Scientist: The target is a bacterial heavy-metal-associated domain-containing protein, possibly just one domain of it.

Target sequence: MKENNISRYAEKKENALMETVVLKVSGMETEKDPKKVRRAAKQFEGVSKVTVNQETGEVEVGFEPPATLNVIKLAIEEEGFTVSE

Starting antibody Fv: VH: EVQLQESGPSLVKPSQTLSLTCSVTGDSITSKYWSWIRKFPGNKLEYMGYILRKGKAKYHPSLKSRISITRDTSKNQYYLQLNSVTTEDTATYYCASVMPFVWGAGTTVTVSS VL: DIVLTQSPATLSVTPGDSVSLSCRASQSVGRLLHWYQQKSHESPRLLIKYASQSASGIPSRFSGSGSGTDFTLSINSVETEDFGMYFCQQDYWGPVTFGGGTKLEIK

The predicted pose of the binder on its target:
Amino acid sequence: MKENNISRYAEKKENALMETVVLKVSGMETEKDPKKVRRAAKQFEGVSKVTVNQETGEVEVGFEPPATLNVIKLAIEEEGFTVSE
Amino acid sequence: EVQLQESGPSLVKPSQTLSLTCSVTGDSITSKYWSWIRKFPGNKLEYMGYILRKGKAKYHPSLKSRISITRDTSKNQYYLQLNSVTTEDTATYYCASVMPFVWGAGTTVTVSS
Amino acid sequence: DIVLTQSPATLSVTPGDSVSLSCRASQSVGRLLHWYQQKSHESPRLLIKYASQSASGIPSRFSGSGSGTDFTLSINSVETEDFGMYFCQQDYWGPVTFGGGTKLEIK
Repeated sequence: MKENNISRYAEKKENALMETVVLKVSGMETEKDPKKVRRAAKQFEGVSKVTVNQETGEVEVGFEPPATLNVIKLAIEEEGFTVSE
Repeated sequence: EVQLQESGPSLVKPSQTLSLTCSVTGDSITSKYWSWIRKFPGNKLEYMGYILRKGKAKYHPSLKSRISITRDTSKNQYYLQLNSVTTEDTATYYCASVMPFVWGAGTTVTVSS
Repeated sequence: DIVLTQSPATLSVTPGDSVSLSCRASQSVGRLLHWYQQKSHESPRLLIKYASQSASGIPSRFSGSGSGTDFTLSINSVETEDFGMYFCQQDYWGPVTFGGGTKLEIK
């Protein structure tokens, strides 16, 4: 209910056009790896928020144009991590 | 403003390797991701692969066994090699930047005896 | 891979008609769906980005709508220069993929 309302609200305010997605990232073994993931994802214009939970592997990404989820995924993978949905 | 230009042979024999060059001006090749895309007779478009900012390549799974995408940063160029071509590889080949997608002019390659 | 299905394959119209082209994605792509026009012997030309934003220099008769899986390109009052191929493209997840295209041709 609440999650659905927030999602519809974000779409109704399409002028912001922000999407939020949680990625599953594995391979974060060292203390420095969350920072590498965060830096990789934030390098793109349009990425506004990256929150990394190293214990769960969940990486929450807020983004809007011109950023795309695909380039964010590719950047994290280029650093040596594995990304699933 | 980024500009891309493809170059290479227009005719390649079956079983040979197709090699193309993309020359980039207006930006450093290390600042973006770059792709190869082809358009078959009949207008079907196929993404082939990327080369990423650190030089790692990612390929479409259907081509993975015979494709290579590389670059030369000193020349600001990146390259496509496609091994063991057949007549089904006849297409117009485009290089393109990623985010934003800016397309080269395209180069038509015919694979024929 | 995310499959984009465009319909119809061919659309025959008279200049002045208004038309809609459909693109359906096999899974949600959010708003990361783009439309290109390609005329014979030319590179693809970006028309609409992010489902509904006009690219620079694109005539106002072109508009886009949709999100998730169902997208529409609309051309209000087709002009003779508009005949050609139209492709949708997603940049949400996995390899970039393209629709099979819609040919807009003169009746």

Colleague: All structures and binding changes here are predictions of how well each variant meets the target, not measurements.

Scientist: Numbering each chain sequentially, with H: for heavy, L: for light and no prefix for the target, the first mutant is L:Y92->N. This CDR-L3 tyrosine rests on L69 and makes a backbone hydrogen bond with N70.

Colleague: Computed binding goes down. Asparagine only grazes those residues, probably because it is too small and polar to cover L69. The starting design remains the baseline.

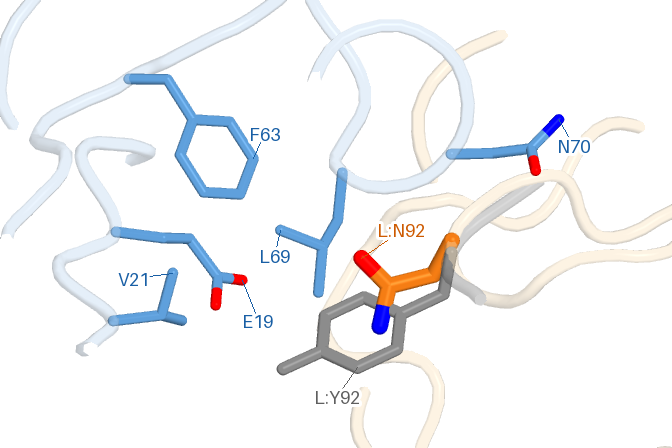
L:Y92->N near E19, V21, F63, L69 and N70, with the old side chain gray, the new one orange and the target blue. In every panel, a dashed line is a polar contact in that particular model; some don't hold up in repeat predictions, and the text doesn't count them.

Scientist: What about H:L52->I, H:K54->R and L:Q53->D together? In CDR-H2, the leucine touches L74 and E78, and the lysine holds E78 and pairs with E79. The glutamine skims L17 and P65.

Colleague: That lowers computed binding. Arginine keeps the lysine's contacts, but isoleucine loses L74, aspartate only skims L17, and hydrogen bonds to T68 and N70 disappear elsewhere. Poorer packing may contribute, though no replacement is isolated.

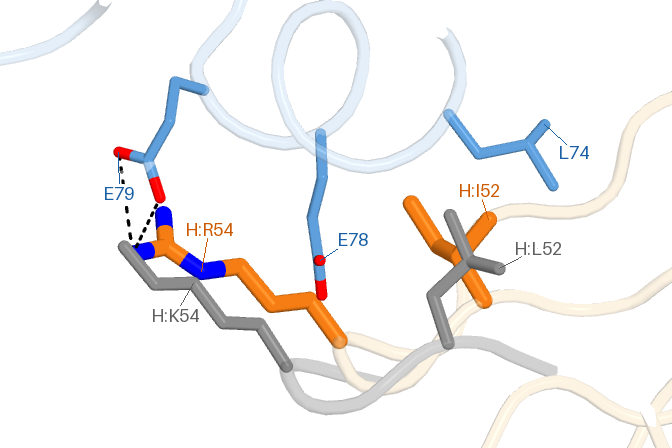
H:K54->R and H:L52->I beside L74, E78 and E79.

Scientist: And H:Y33->V? This CDR-H1 ring lies against F44 and the helical residues V71, L74 and A75.

Colleague: Down goes computed binding. Valine makes no lasting contact, and neighboring links to N70 and E77 vanish. That hydrophobic patch seems to need a longer reach.

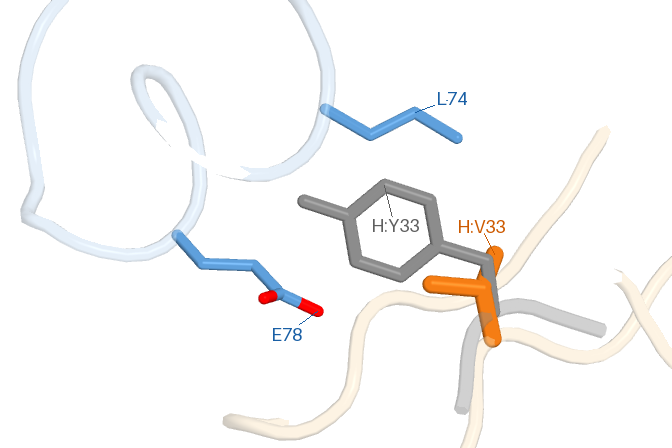
H:Y33->V near L74 and E78, with the old binder overlaid on the new pose.

Scientist: In CDR-L1, L:R31 touches L17 and has a backbone hydrogen bond with E19. What does L:R31->H do?

Colleague: Computed binding holds about steady. Histidine preserves those contacts and adds hydrogen bonding to E19, so arginine's charge appears dispensable. The baseline keeps arginine.

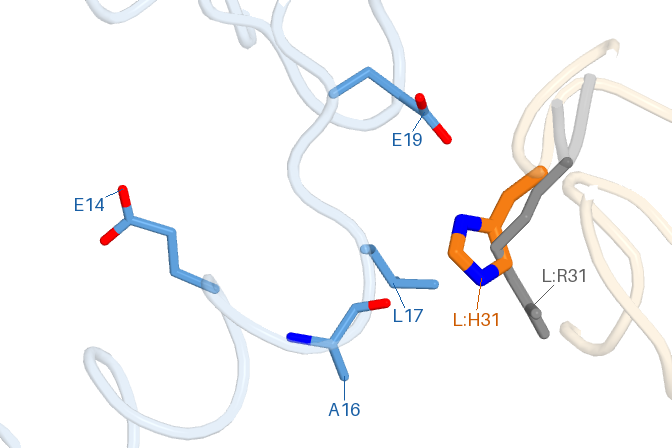
L:R31->H with E14, A16, L17 and E19.

Scientist: Next is L:Y50->F in CDR-L2, where tyrosine covers P65 and P66 and hydrogen-bonds to the P66 backbone.

Colleague: There is little change in computed binding. Phenylalanine still covers the prolines and reaches T68. It cannot make the hydrogen bond, which suggests the hydroxyl matters little.

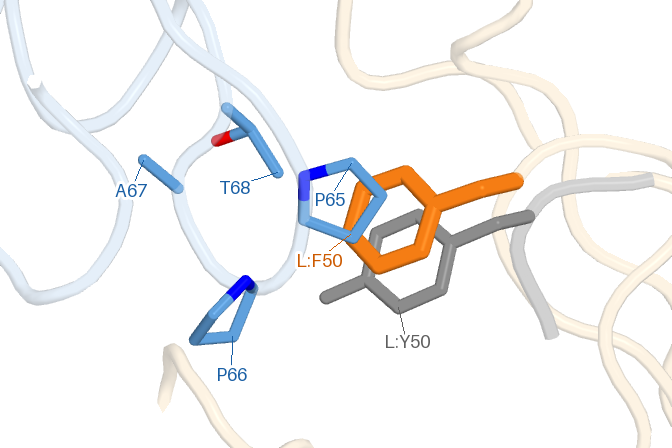
L:Y50->F beside P65, P66, A67 and T68.

Scientist: How about L:D91->Y? This CDR-L3 aspartate sits against T68, with a backbone hydrogen bond between them.

Colleague: Computed binding falls. Tyrosine touches T68 but trades that bond for a backbone bond with N70, while L:Y50 slips off P66. The ring may be too bulky here.

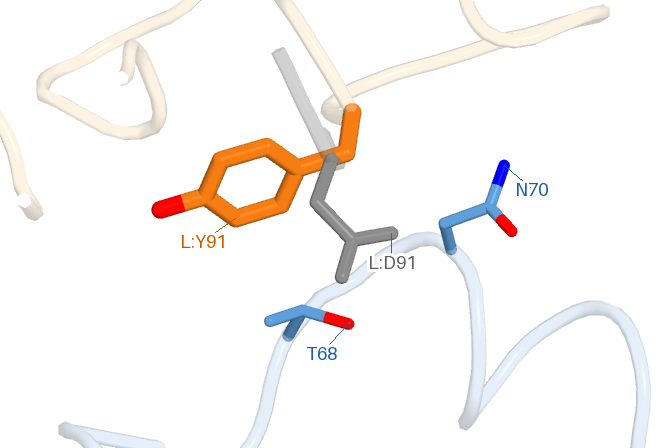
L:D91->Y next to T68 and N70.

Scientist: L:G30 in CDR-L1 hardly reaches E19. What happens with L:G30->S?

Colleague: Computed binding stays about level. Serine leans on E19 and hydrogen-bonds to it, perhaps gaining little because water is an equally good partner.

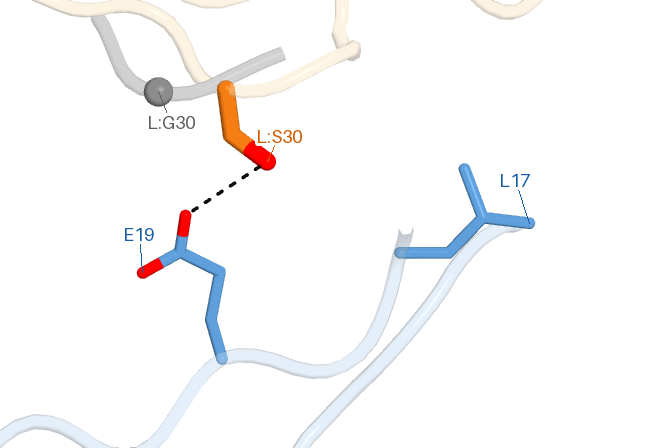
L:G30->S near L17 and E19.

Scientist: Returning to the tyrosine over P65 and P66, what about L:Y50->Q?

Colleague: It leaves computed binding much the same. Glutamine retains only P65, and nearby bonds to T68 and N70 go. The contacts don't explain that tolerance, and the baseline keeps tyrosine.

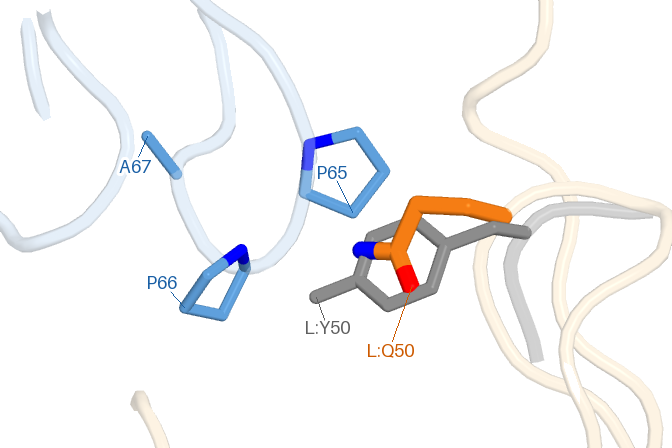
L:Y50->Q beside P65, P66 and A67.

Scientist: Now take H:M99->V, L:Y50->N and L:D91->L. The CDR-H3 methionine spans F44, P66, A67 and V71, the tyrosine covers the prolines, and the aspartate holds T68.

Colleague: Together they bring computed binding down. Valine retains P66 and V71, asparagine retains P65, and leucine merely brushes T68 through N70. Thinner contact around this target loop is a plausible cause, but I can't apportion it.

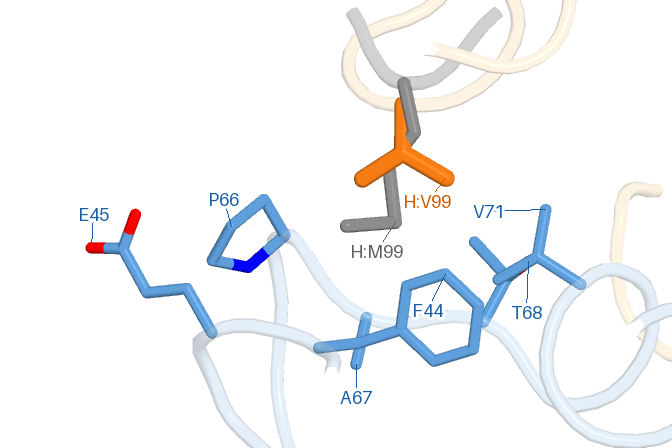
H:M99->V with F44, E45, P66, A67, T68 and V71.

Scientist: And H:Y33->F, L:Q53->W and L:Y92->F? The heavy-chain tyrosine covers F44, V71, L74 and A75, the glutamine skims L17 and P65, and the light-chain tyrosine meets L69 and N70.

Colleague: Computed binding goes up, making this the baseline. H:F33 keeps the same partners, L:W53 settles on P65, and L:F92 touches V21 as well as L69. H:R53 also gains a salt bridge with E78. Extra nonpolar contact probably helps, although the credit belongs to the set.

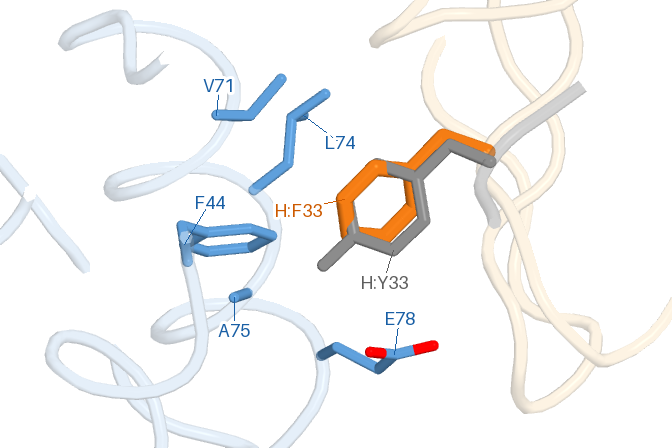
H:Y33->F among F44, V71, L74, A75 and E78.

Scientist: From there, what do H:L52->E, L:F92->L and L:G94->N do? The leucine touches L74 and E78, the phenylalanine V21 and L69, and the glycine is only just within reach of N70 and K73.

Colleague: Computed binding drops sharply. Asparagine hydrogen-bonds to N70, but glutamate puts negative charge beside E78, L:L92 misses V21, and H:F33 loses most of its patch. Repulsion and lost packing are both likely contributors.

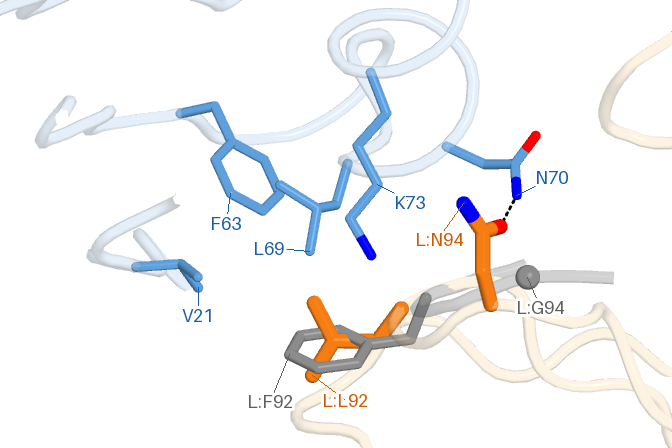
L:F92->L and L:G94->N near V21, F63, L69, N70 and K73.

Scientist: L:W93 in CDR-L3 stretches across L23, L69, S84 and E85. What about L:W93->Y?

Colleague: Computed binding scarcely moves. Tyrosine contacts only E85 and hydrogen-bonds to its backbone, possibly offsetting the lost packing. Tryptophan stays in the baseline.

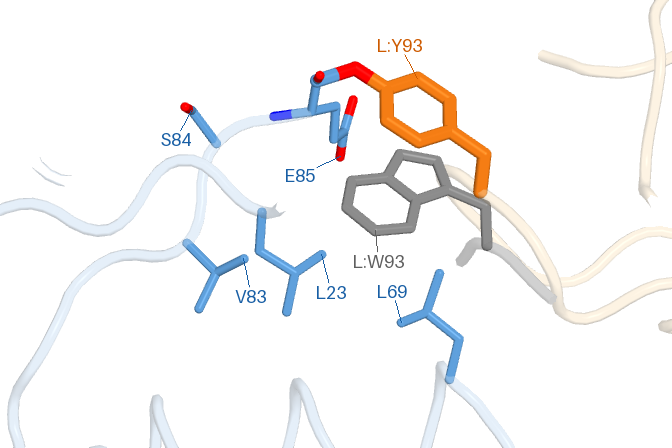
L:W93->Y with L23, L69, V83, S84 and E85.

Scientist: Then there is L:L32->D in CDR-L1, where leucine lies against F63 and T68.

Colleague: Here computed binding rises, and the baseline takes the aspartate. It gives up F63, keeps T68 and hydrogen-bonds to the L69 backbone, while L:D91 gains a bond to N70. L69 begins a helix, where free backbone NH groups often welcome a carboxylate, which may explain the gain.

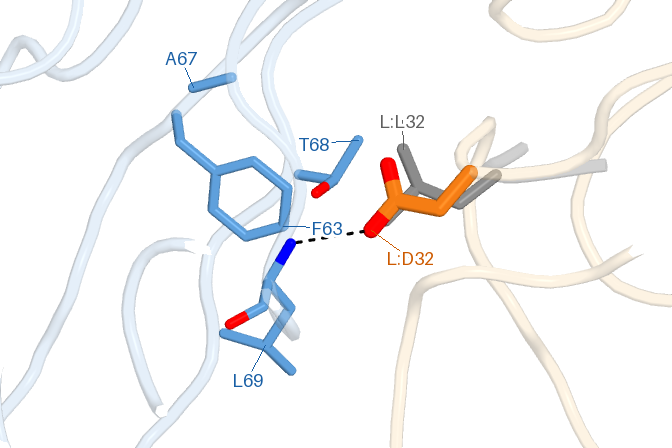
L:L32->D beside F63, A67, T68 and L69.

Scientist: Consider H:F33->Y, H:Y50->N and L:F92->E. H:F33 covers F44, V71, L74 and A75; H:Y50 touches L74 and bonds to N70; L:F92 meets V21, F63, L69 and N70.

Colleague: The result is a large fall in computed binding. Tyrosine keeps most of the patch, but asparagine hardly reaches L74, and glutamate loses V21 and F63. Both it and L:D32 now sit near the negative E19. I suspect repulsion and lost aromatic packing, without being able to separate them.

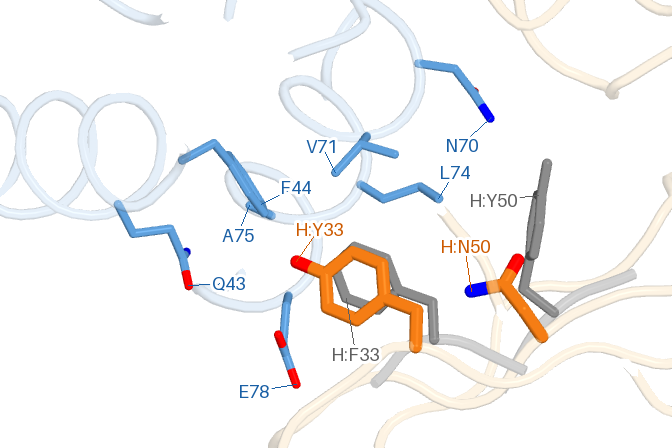
H:F33->Y and H:Y50->N with Q43, F44, N70, V71, L74, A75 and E78.

Scientist: What of H:R53->N, L:R31->P and L:Y50->F? H:R53 bonds to Q43 and pairs with E78, L:R31 touches L17, and L:Y50 covers P65, P66 and T68, bonding to the P66 backbone.

Colleague: Computed binding goes down steeply. Asparagine keeps Q43 but loses the salt bridge, proline touches L17, E19 and P65, and phenylalanine loses only the bond. L:D32 and L:D91 also lose hydrogen bonds to T68, L69 and N70. Since L:Y50->F alone was neutral earlier, the missing charge or a proline-distorted loop seems likelier to be responsible.

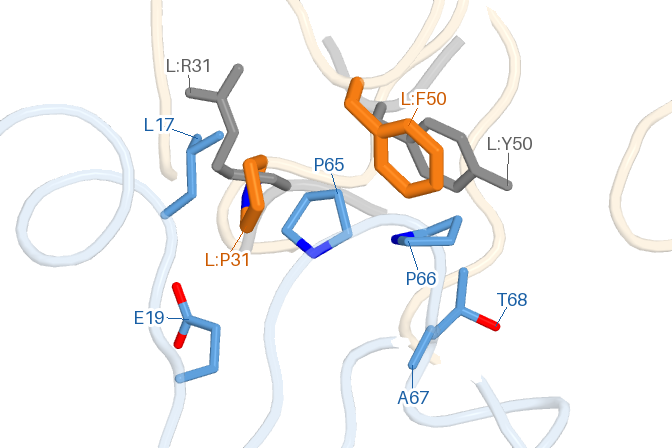
L:Y50->F and L:R31->P near L17, E19, P65, P66, A67 and T68.

Scientist: How do H:P100->A, L:G30->A and L:V96->I fare? The CDR-H3 proline has no stable target contact, the glycine skims E19, and the CDR-L3 valine skims N70.

Colleague: They raise computed binding and all enter the baseline. L:A30 now rests on E19, while H:A100 stays clear of the target and L:I96 still only skims N70. The contacts explain little, especially as serine also reached E19 without benefit; loop shape might be involved.

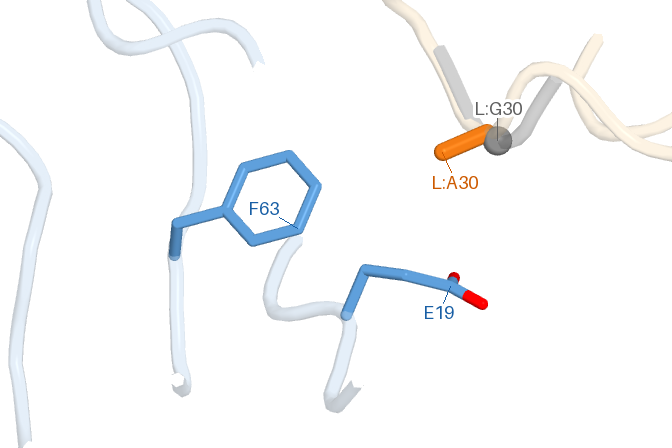
L:G30->A beside E19 and F63.

Scientist: And H:R53->K, L:A30->L and L:D32->E? The arginine holds Q43 and E78, the alanine touches E19, and the aspartate meets T68 and the L69 backbone.

Colleague: Computed binding is far lower. Lysine keeps hydrogen bonds to Q43 and E78 but not the salt bridge, leucine still touches E19, and glutamate keeps T68 but loses the L69 bond. The charges are unchanged, so side-chain length and shape probably matter, though any of the replacements could contribute.

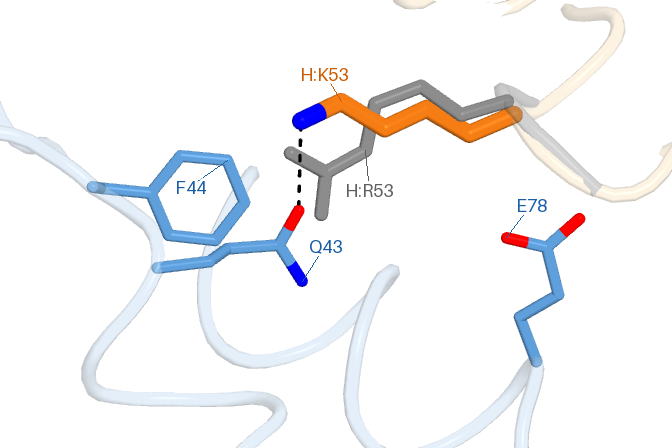
H:R53->K near Q43, F44 and E78, with the old binder overlaid on the new pose.

Scientist: What does L:D91->Y do on this baseline, where the aspartate sits against both T68 and N70 and hydrogen-bonds to each?

Colleague: It sends computed binding down a long way. Tyrosine touches N70 and V71 without those bonds, L:D32 loses its bond to L69, and L:F92 leaves V21. The drop exceeds the earlier one, plausibly because there is now a fuller polar network to disrupt.

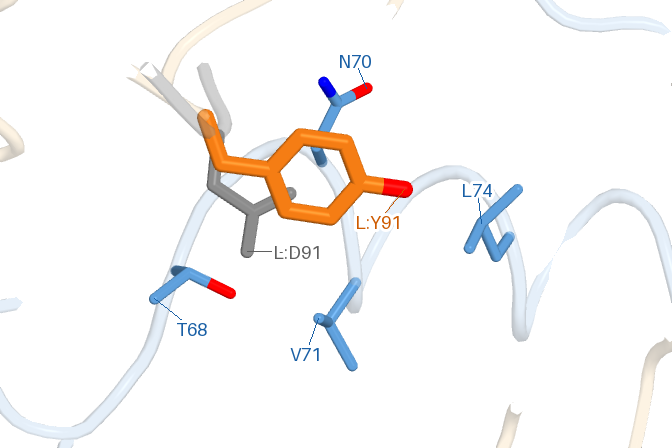
L:D91->Y among T68, N70, V71 and L74.

Scientist: Which design comes out best overall?

Colleague: The baseline carrying H:Y33->F, H:P100->A, L:G30->A, L:L32->D, L:Q53->W, L:Y92->F and L:V96->I. Its computed binding is far above the starting design's, and its interface is confidently predicted.

Final sequences: VH: EVQLQESGPSLVKPSQTLSLTCSVTGDSITSKFWSWIRKFPGNKLEYMGYILRKGKAKYHPSLKSRISITRDTSKNQYYLQLNSVTTEDTATYYCASVMAFVWGAGTTVTVSS VL: DIVLTQSPATLSVTPGDSVSLSCRASQSVARDLHWYQQKSHESPRLLIKYASWSASGIPSRFSGSGSGTDFTLSINSVETEDFGMYFCQQDFWGPITFGGGTKLEIK

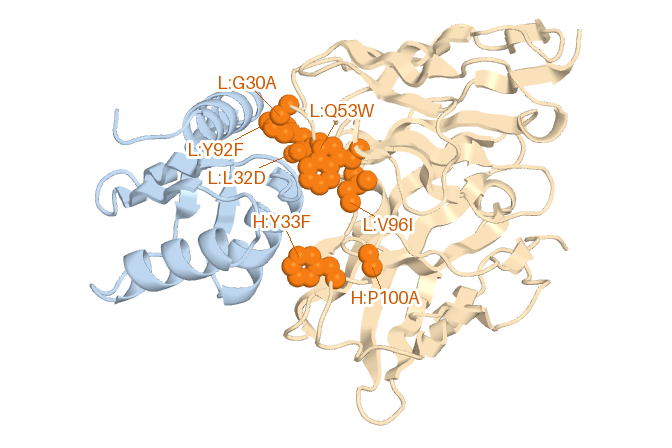
The final complex, with the target pale blue, the binder pale orange and the changed side chains as orange spheres.

Scientist: So what does this target want from a binder?

Colleague: The predictions favor short polar side chains at T68, L69 and N70, supplied by L:D32 and L:D91, with aromatics on either side. H:F33 covers V71, L74 and A75, joined at L74 by H:Y50 and H:L52, while L:F92 covers V21, F63 and L69. L:W53 lies on the prolines, though it arrived with other replacements. The acidic E77, E78 and E79 are met by H:K58, H:R53 and H:K54, and mutants replacing that arginine fared much worse, always alongside other changes. L:31, L:50 and L:93 look more forgiving.

The predictions argue against shrinking the rings at H:33 or L:92 and against tyrosine at L:91. On evidence from combined replacements, they also discourage lengthening L:D32 or adding glutamate at H:52 or L:92, close to the target's E78 and E19.